Engineer: What is the target, and where does the antibody sit on it?

Analyst: It is a DC-UbP/UBTD2 N-terminal domain-containing protein from Viridiplantae, the green plants; the sequence may be one domain of it.

Target: MGCAGSTPAKGDGNVKKIRKPKPWKHPQPITKSQLVQMREEFWDTAPHYGGRKEIWDALRAASEADLTLAQAIVDSAGVIVQNADLTICYDERGAKYELPKYVLSEPTNIIRDS

The site is mostly helical, with an acidic stretch (E40, E41, D44), greasy spots (M38, F42, A46) and a loop at Y49, G50 and G51. P47, H48 and K53 lie alongside.

Engineer: Here is the starting Fv, heavy chain then light chain, each numbered sequentially.

Start: VH: QVQLVQSGAEVKKPGSSVKVSCKASGGFFGVQPISWVRQAPGQGLEWMGWILPVLDKTNYAQKFQGRVIITADESSNTAYMELNSLKSEDTAVYYCAKRPPRRRKKKNEPSPPTFTIWGQGTMVTVSS VL: DIVLTQTPLSLPVSLGDQASISCRSSQSLLDSFGDTELHWYLQKPGQSPKLLIYKVSNRYSGVPDRFSGSGSGTDFTLKISRVEAEDLGVYFCSQVLENAPTTFGAGTKLELK

Modelled complex:
Amino acid sequence: MGCAGSTPAKGDGNVKKIRKPKPWKHPQPITKSQLVQMREEFWDTAPHYGGRKEIWDALRAASEADLTLAQAIVDSAGVIVQNADLTICYDERGAKYELPKYVLSEPTNIIRDS
Amino acid sequence: QVQLVQSGAEVKKPGSSVKVSCKASGGFFGVQPISWVRQAPGQGLEWMGWILPVLDKTNYAQKFQGRVIITADESSNTAYMELNSLKSEDTAVYYCAKRPPRRRKKKNEPSPPTFTIWGQGTMVTVSS
Amino acid sequence: DIVLTQTPLSLPVSLGDQASISCRSSQSLLDSFGDTELHWYLQKPGQSPKLLIYKVSNRYSGVPDRFSGSGSGTDFTLKISRVEAEDLGVYFCSQVLENAPTTFGAGTKLELK
């Protein structure tokens, strides 16, 4: 039974198991301290521009958890995962939640703080 | 410390399009909305829309829906506003604007201000 | 869209006068975080707007204390206790609610008699 025939999502379109983003480079090299600031600004900003606070809080918690706990958080919050790396998710009302890779993992071109 | 520097003045014919650029320097691009506001000579300020690059979201004023396209290029820290099917009524100074980064460094930090950072403006003149 | 109605549209003054500008909103400007998103700008000829007062009553950095903002509900006021020559220009109120179109009042020109 199941979710046969539908689309338009990437891959099979019914992602149940999440993973970390593949290695990636930020368009500009950044320091760890800048990364922390970018993350804090993102989570403080995004809820003002759409979606529901409960879902944003769950996604933040998932982004800070190991994969096992992150999976449990995503499942219990009712987050609909489009991209397995959590970069694109939806809620049950169809609101889109787009997470930049930098809140999910470190870029390969991170600069050591000096 | 963030500065917004816009492209130069343009003179256009009715029916054509214009694309104004807005380059950000000093600070993080893409994590706060960049808004576009215009002002016809002797008139008030009119918001056209914003882009929030980090969320890949745009929002357009209803008056400009279908004629305005706001985009951003994070690698160059530049936002663009394109206005199509120009009319003489589109003669105006076009501004980009954004709020400063939101930061929580101290207990009881003041509420973040709204648009505090404005570009210098780009005059677009539409005439036959 | 949220309509902001400014009065007066022109305010002739002498230097040293007190000035008062009204902005009325067609609906509540309270956001989901408990802030009222009503702001005031001054624009001088040939310049970009400059923020004076944010969230009803908070003076932005560098704004003289002769400027004050007040209001509740849908009615808001900007006051200048003693007008100086550098205060001449056009004053706009604005609202910036998340997920809503930003709007501006029509402006109030503060000018010498």
């Amino acid at each position: 039974m199941g979710c046969a025939g539908s689309t338009p999502a990437k891959g099979d379109g019914n992602v149940k198991k999440i993973r970390k983003p593949k290695p990636w480079k930020h368009p500009q090299p950044i320091t760890k301290s800048q990364l922390v600031q970018m993350r804090e600004e993102f989570w403080d900003t995004a809820p003002h521009y759409g979606g529901r606070k409960e879902i944003w809080d769950a996604l933040r918690a998932a982004s800070e958890a190991d994969l096992t706990l992150a999976q449990a958080i995503v499942d219990s919050a009712g987050v609909i995962v489009q991209n397995a790396d959590l970069t694109i998710c939806y809620d049950e009302r169809g609101a889109k939640y787009e997470l930049p890779k930098y809140v999910l993992s470190e870029p390969t071109n991170i600069i050591r703080d000096s | 410390q963030v500065q917004l520097v816009q492209s130069g003045a343009e003179v256009k014919k009715p029916g054509s399009s214009v694309k104004v650029s807005c380059k950000a320097s000093g600070g993080f691009f893409g994590v706060q909305p960049i808004s576009w506001v215009r002002q016809a000579p002797g008139q008030g300020l009119e918001w056209m829309g914003w882009i929030l690059p980090v969320l890949d979201k745009t929002n357009y004023a209803q008056k400009f829906q279908g004629r305005v396209i706001i985009t951003a290029d994070e690698s160059s820290n530049t936002a663009y506003m394109e206005l199509n099917s120009l009319k003489s009524e589109d003669t105006a100074v076009y501004y980009c604007a954004k709020r400063p980064p939101r930061r929580r460094k101290k207990k009881n930090e003041p509420s973040p201000p709204t648009f505090t950072i404005w570009g210098q403006g780009t005059m677009v003149t539409v005439s036959s | 869209d949220i309509v902001l109605t400014q009065t007066p549209l022109s305010l002739p003054v002498s230097l040293g006068d007190q000035a008062s500008i009204s902005c009325r909103s067609s609906q509540s400007l309270l956001d989901s975080f408990g802030d009222t998103e009503l702001h005031w700008y001054l624009q001088k000829p040939g310049q970009s707007p400059k923020l004076l007062i944010y969230k009803v009553s908070n003076r932005y950095s560098g704004v003289p204390d002769r400027f004050s903002g007040s209001g509740s509900g849908t009615d808001f006021t900007l006051k200048i206790s003693r007008v100086e020559a550098e205060d001449l220009g056009v004053y706009f109120c604005s609202q910036v609610l998340e997920n809503a179109p930003t709007t501006f009042g029509a402006g109030t020109k503060l000018e010498l008699k």

Analyst: That is the first reference, and any mutant predicted to bind better replaces it. Nothing has been tested in the lab: a structure prediction model supplies the poses, and its confidence in the interface decides how each mutation is judged.

Engineer: In a hypothetical where the reference acquires heavy-chain L55R and R104H, which direction would binding move?

Analyst: Probably nowhere; predicted binding stays flat. In CDR-H2, L55 packs on target F42 and A46. R55 instead hydrogen-bonds to the backbone of Y49 and K96 and packs on W56. Position 104, in CDR-H3, has no steady contact either way. Perhaps the new polar contacts offset the lost greasy ones. The reference is unchanged.

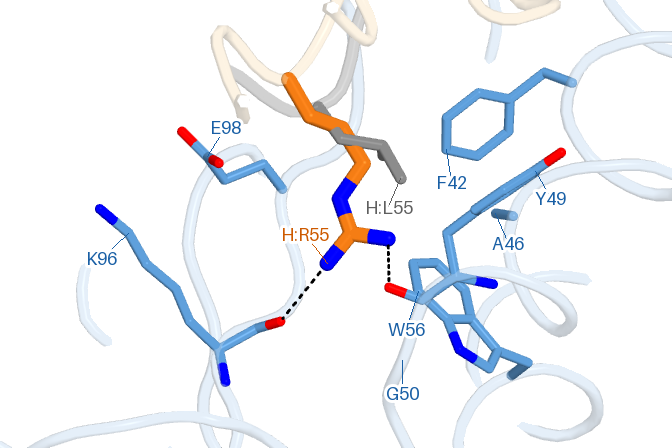
Heavy-chain L55R near target F42, A46, Y49 and W56, with the old side chain gray, the new one orange and the target's residues blue. Throughout, dashed lines are the polar contacts of just the one model drawn; only those that persist from model to model count as bonds in the text.

Engineer: Does the mutant with heavy-chain L55I and D56G outperform the reference at binding?

Analyst: Yes, it is predicted to outperform. I55 stays greasy and packs on target F42 and E98, while L55 packed on F42 and A46. D56 only grazed E98, and G56 makes no steady contact. Losing a negative charge beside an acidic residue may help, but the pair can't be separated. Both mutations carry forward into the new reference.

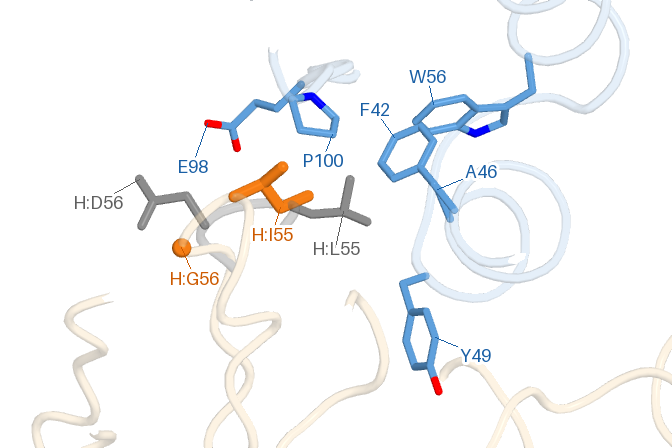
Heavy-chain L55I and D56G near target F42, A46, E98 and P100.

Engineer: Gain, loss or no change from heavy-chain Q32Y with L52Q?

Analyst: Loss, by prediction. In the reference, Q32 of CDR-H1 hydrogen-bonds to target T45, and L52 of CDR-H2 packs on Y49. The mutant's modelled pose is too uncertain to read new contacts from. Swapping greasy L52 for a polar side chain may contribute, but so may the change at 32. The reference stays.

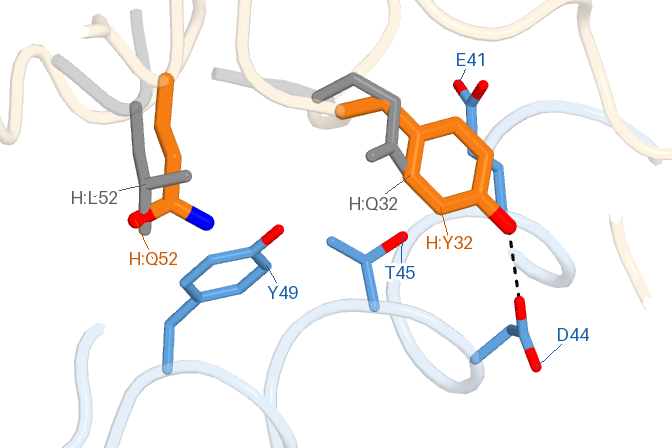
Heavy-chain Q32Y and L52Q near target E41, D44, T45 and Y49.

Engineer: If the reference takes on heavy-chain V31L and R102G, which way does binding move?

Analyst: Downward, most likely, in the model's view. V31, in CDR-H1, packs on target E41, F42 and T45; R102, in CDR-H3, packs on H48. Again the mutant's pose can't be trusted in detail. Glycine removes the whole arginine side chain, a possible cause, though V31L changes too. Neither mutation is kept.

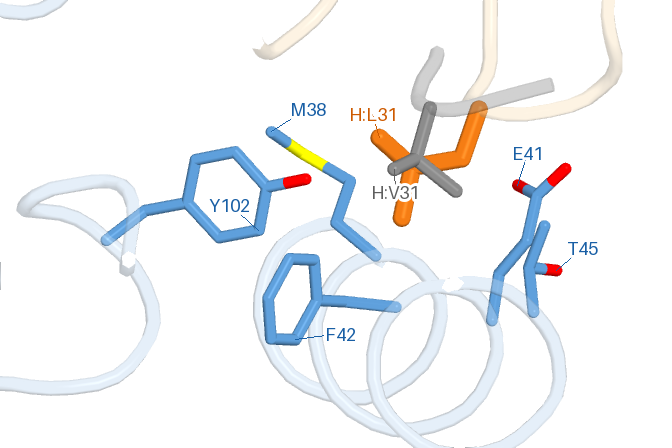
Heavy-chain V31L near target M38, E41, F42, T45 and Y102.

Engineer: Does heavy-chain L52E, on its own, outperform the reference?

Analyst: No, it is predicted to underperform by a wide margin. L52 packs on the ring of target Y49, and no reliable pose shows where E52 goes. With a single mutation, the loss belongs to this position. A likely reason is that a charged side chain replaces a greasy one. L52 remains in the reference.

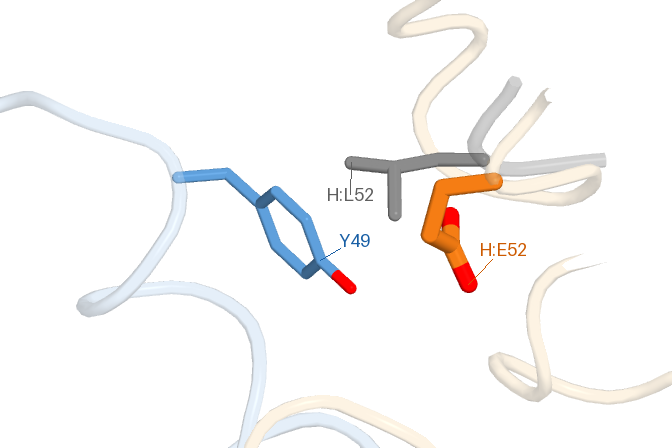
Heavy-chain L52E near target Y49.

Engineer: Gain, loss or no change from heavy-chain L52G with P101S?

Analyst: A predicted loss. G52 hardly reaches target Y49, where L52 packed. In CDR-H3, P101 packs on E41, and S101 hydrogen-bonds to that same residue. I55 picks up A46 and Y49 but gives up E98, and light-chain E98 comes off H48. The missing bulk at 52 may matter, though the pair shares the result. The reference holds.

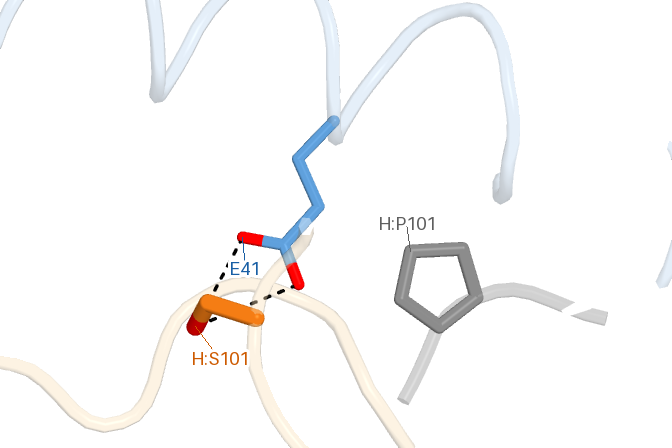
Heavy-chain P101S near target E41, with the old binder laid onto the new pose.

Engineer: Suppose the reference acquires heavy-chain P100E and P113K, both in CDR-H3. Which direction?

Analyst: Upward, most likely, by prediction. Neither proline makes a steady contact. E100 doesn't either, but K113 packs on target H48 and Y49. The pose also shifts: F28 moves from I30 to Q37 and M38, and V31 trades F42 and T45 for Y102. The new contacts point towards K113, without proving that it deserves the credit. Both mutations join the reference.

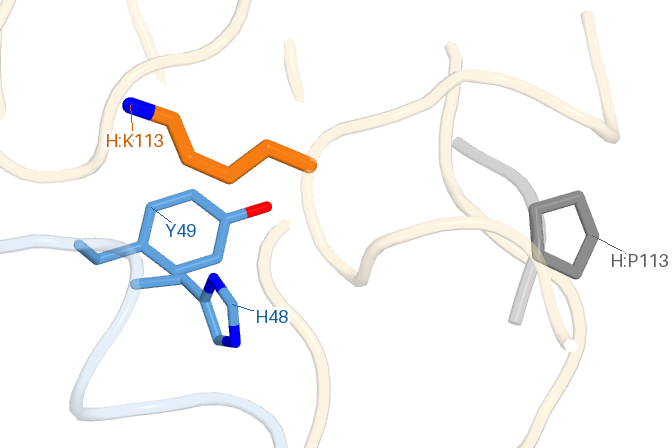
Heavy-chain P113K near target H48 and Y49, with the old binder laid onto the new pose.

Engineer: Does the mutant with heavy-chain P101H and light-chain E98F outperform it?

Analyst: No, the prediction is that it underperforms. H101 gains a hydrogen bond and packing on target E41, and F98, in CDR-L3, still packs on H48 as E98 did. Elsewhere, heavy-chain R99 loses its salt bridge with E41, and E109 comes near D44, another negative charge. That poorer charge pairing may outweigh the local gains. The reference stands.

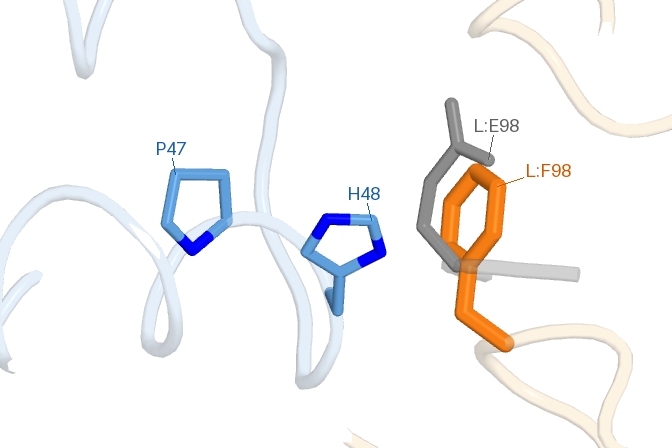
Light-chain E98F near target P47 and H48.

Engineer: Gain, loss or no change from light-chain E98Y with N99V?

Analyst: Loss, again as modelled. Y98 makes no steady contact, whereas E98 packs on target H48. N99 packs on G50 and hydrogen-bonds to the backbone of G51; V99 packs on Y49 instead. Valine's side chain can't form that hydrogen bond, which may be part of the cost. Heavy-chain Q32 and R99 also lose their contacts with E41. Both mutations are dropped.

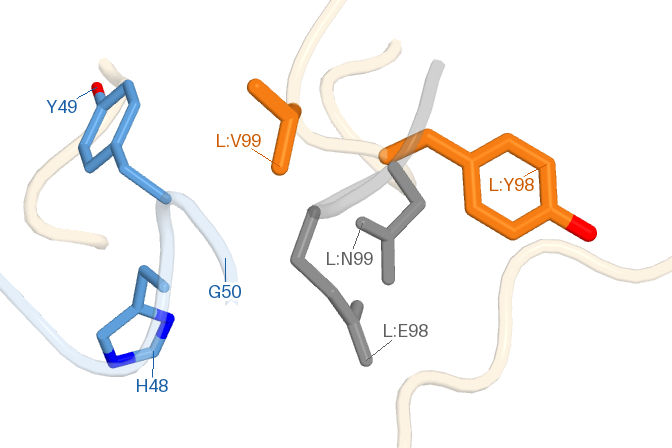
Light-chain E98Y and N99V near target H48, Y49 and G50, with the old binder laid onto the new pose.

Engineer: And if the reference acquires light-chain D31F and F33Y, in CDR-L1?

Analyst: Downward, most likely, and the predicted drop is large. F33 packs on target P47, H48 and K53, while D31 only brushes H48. The mutant has no dependable pose, so its contacts don't explain the drop. Tyrosine does add a polar hydroxyl where F33 was buried against the target, a possible but unproven cause. The reference keeps D31 and F33.

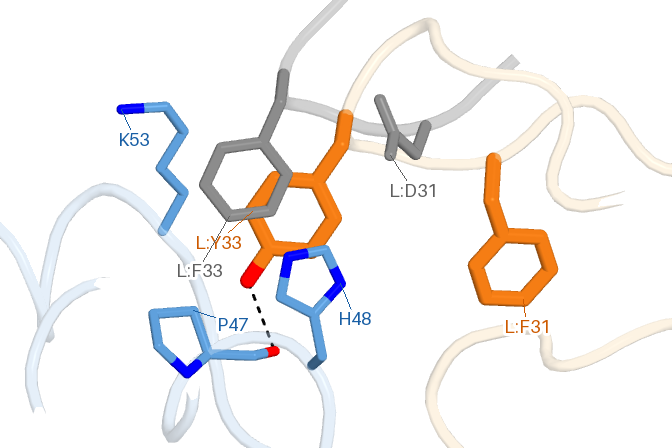
Light-chain F33Y and D31F near target P47, H48 and K53.

Engineer: Does heavy-chain R102S with light-chain E98D outperform the reference?

Analyst: No, it is predicted to underperform. R102 forms salt bridges with target E40 and D44; S102 keeps only a backbone hydrogen bond to E41. D98, one carbon shorter than E98, scarcely touches H48. Heavy-chain K57 and K113 gain hydrogen bonds to the backbone of Y49 and H48, but Q32 and R99 lose E41. Losing positive charge beside acidic residues is a plausible reason. Nothing carries forward.

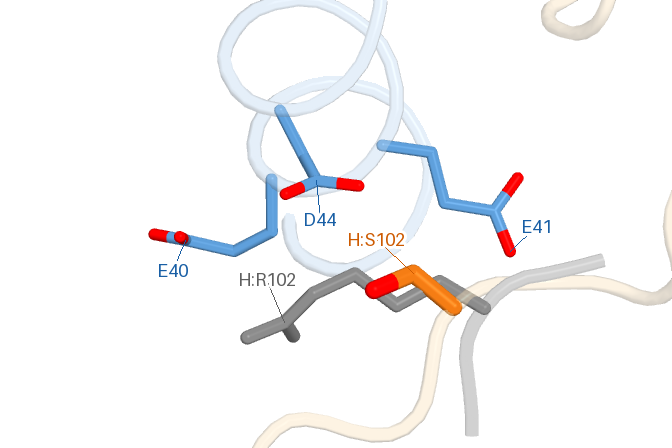
Heavy-chain R102S near target E40, E41 and D44.

Engineer: Gain, loss or no change from heavy-chain F28H with I55W?

Analyst: Loss, according to the prediction. F28, in CDR-H1, packs on target Q37 and M38, while H28 only grazes the target's own Q28. W55 still packs on E98 and P100, as I55 does. V54 comes off Y102, and R99 and R102 lose salt bridges with E41 and E40. The more polar H28 may suit M38 less well, but the mutations are not separated. The reference is as before.

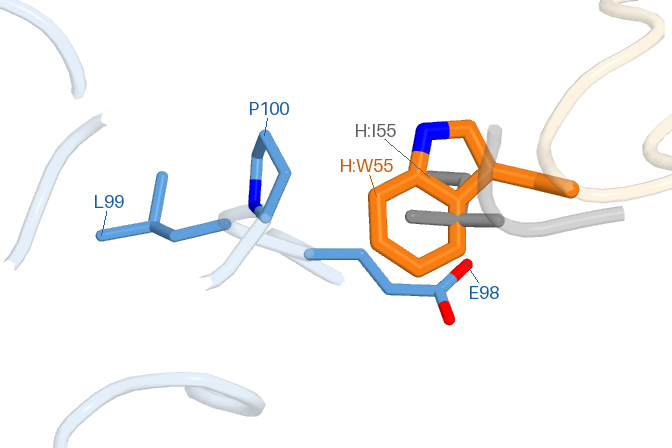
Heavy-chain I55W near target E98, L99 and P100.

Engineer: Which direction for heavy-chain F28Y and light-chain S32R?

Analyst: Downward, most likely, with a large predicted loss. Y28 slips away from Q37 and M38 to graze target Q28. R32 hydrogen-bonds to the backbone of P47 and G51, where S32 barely met K53. Yet R99 loses E41, and both K113 and light-chain E98 lose H48. The bulkier R32 may disturb its surroundings, but that is only an inference. Neither mutation stays.

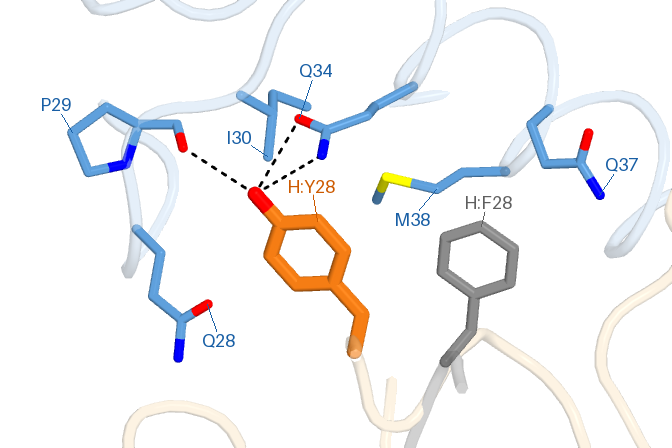
Heavy-chain F28Y near target Q28, I30, Q34, Q37 and M38.

Engineer: Does heavy-chain L52F alone outperform the reference?

Analyst: Yes, by a large predicted margin. L52 now only skims target F42, while F52 packs on F42, T45 and A46. V31 gives up Y102 and I55 gives up P100, apparently at little cost. The larger aromatic ring probably fills this greasy spot better, and as a single mutation it earns the credit. F52 enters the reference.

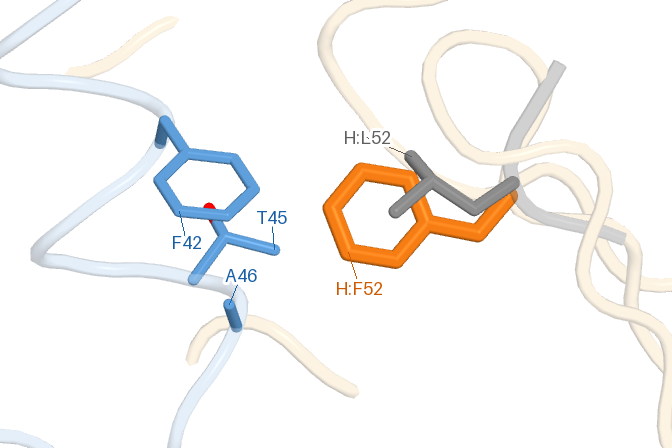
Heavy-chain L52F near target F42, T45 and A46.

Engineer: Gain, loss or no change from heavy-chain R102S with K113L?

Analyst: Loss, and a large one by prediction. S102 keeps the backbone hydrogen bond to target E41 but not R102's packing on D44. L113 packs on H48 and Y49 just as K113 does, and K57 gains a hydrogen bond to the backbone of Y49. Contacts alone hardly explain the size of the drop; two positive charges lost near an acidic stretch might. The reference stays put.

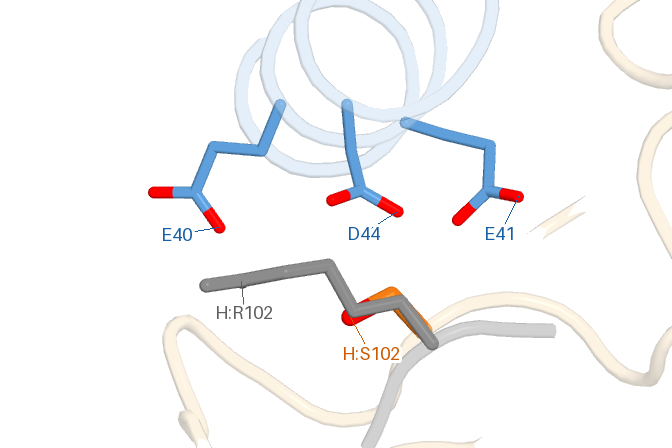
Heavy-chain R102S near target E40, E41 and D44.

Engineer: If the reference acquires heavy-chain W50F and light-chain F33L?

Analyst: Downward, most likely, as predicted. F50 still packs on target Y49, as W50 does. L33 keeps H48 and K53 but loses P47. K57 gains a hydrogen bond to the backbone of Y49, while P112's backbone loses one to the same residue. Both replacements are smaller, which may loosen the packing. W50 and F33 are retained.

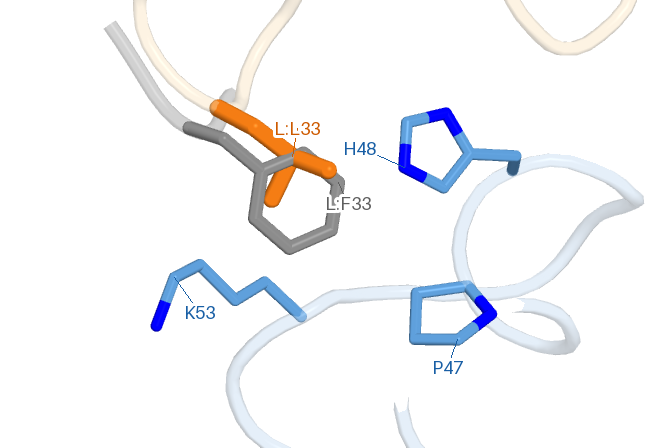
Light-chain F33L near target P47, H48 and K53.

Engineer: Does heavy-chain F28S with R104K outperform the reference?

Analyst: No, they are predicted to perform alike. F28 packs on target Q34 and M38; S28 has no steady contact, and V31 also leaves M38. R104 and K104 both touch the target only lightly. The lost contacts would suggest a cost, and none appears, so F28 may contribute less than its packing implies. The reference is unchanged.

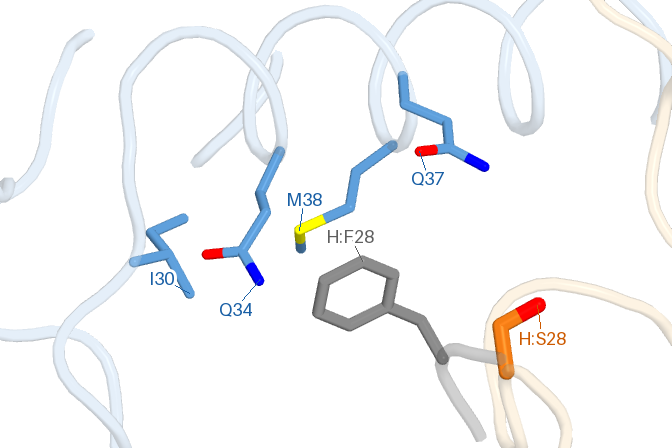
Heavy-chain F28S near target I30, Q34, Q37 and M38.

Engineer: So which design is the best overall?

Analyst: The reference carrying heavy-chain L52F, L55I, D56G, P100E and P113K, with the light chain unaltered. It is predicted to be far better than the start.

Final: VH: QVQLVQSGAEVKKPGSSVKVSCKASGGFFGVQPISWVRQAPGQGLEWMGWIFPVIGKTNYAQKFQGRVIITADESSNTAYMELNSLKSEDTAVYYCAKREPRRRKKKNEPSPKTFTIWGQGTMVTVSS VL: DIVLTQTPLSLPVSLGDQASISCRSSQSLLDSFGDTELHWYLQKPGQSPKLLIYKVSNRYSGVPDRFSGSGSGTDFTLKISRVEAEDLGVYFCSQVLENAPTTFGAGTKLELK

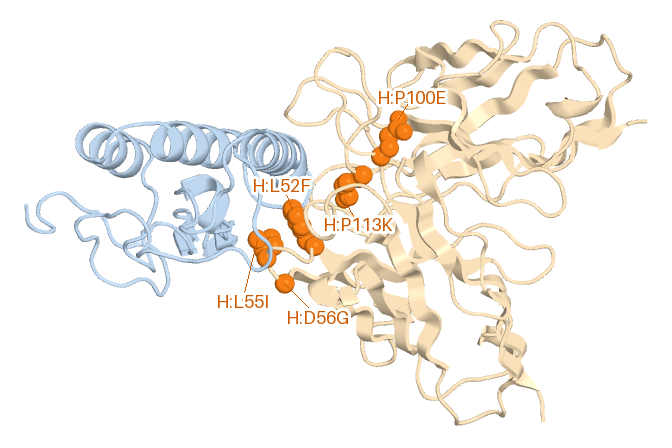
The whole final complex, with the target pale blue, the binder pale orange and the side chains that differ from the start as orange spheres.

Engineer: What does this target want from a binder?

Analyst: The predictions favor a large aromatic side chain at heavy-chain 52, against F42, T45 and A46. That is the firmest lesson: F52 gains alone, E52 loses heavily alone, and Q52 and G52 lose in pairs. At 55 they favor a greasy isoleucine, though arginine matched leucine there.

Around E40, E41 and D44 they favor positive charge. R102 fares worse as glycine or serine, always with a partner mutation, and R99 pairs with E41 and D44 in the final model. K113 arrives with a gain and leaves with a loss, also in pairs.

On the light chain, they favor keeping F33 against P47, H48 and K53, E98 against H48, and N99 near the G50–G51 loop. Every replacement tried there loses, but never alone. Heavy-chain 28 is less clear: histidine and tyrosine lose in pairs, yet serine in a pair costs nothing.

What to avoid, then, is a charged, polar or missing side chain at 52, and giving up positive charge beside the acidic stretch. Whether any of these designs really binds remains unknown.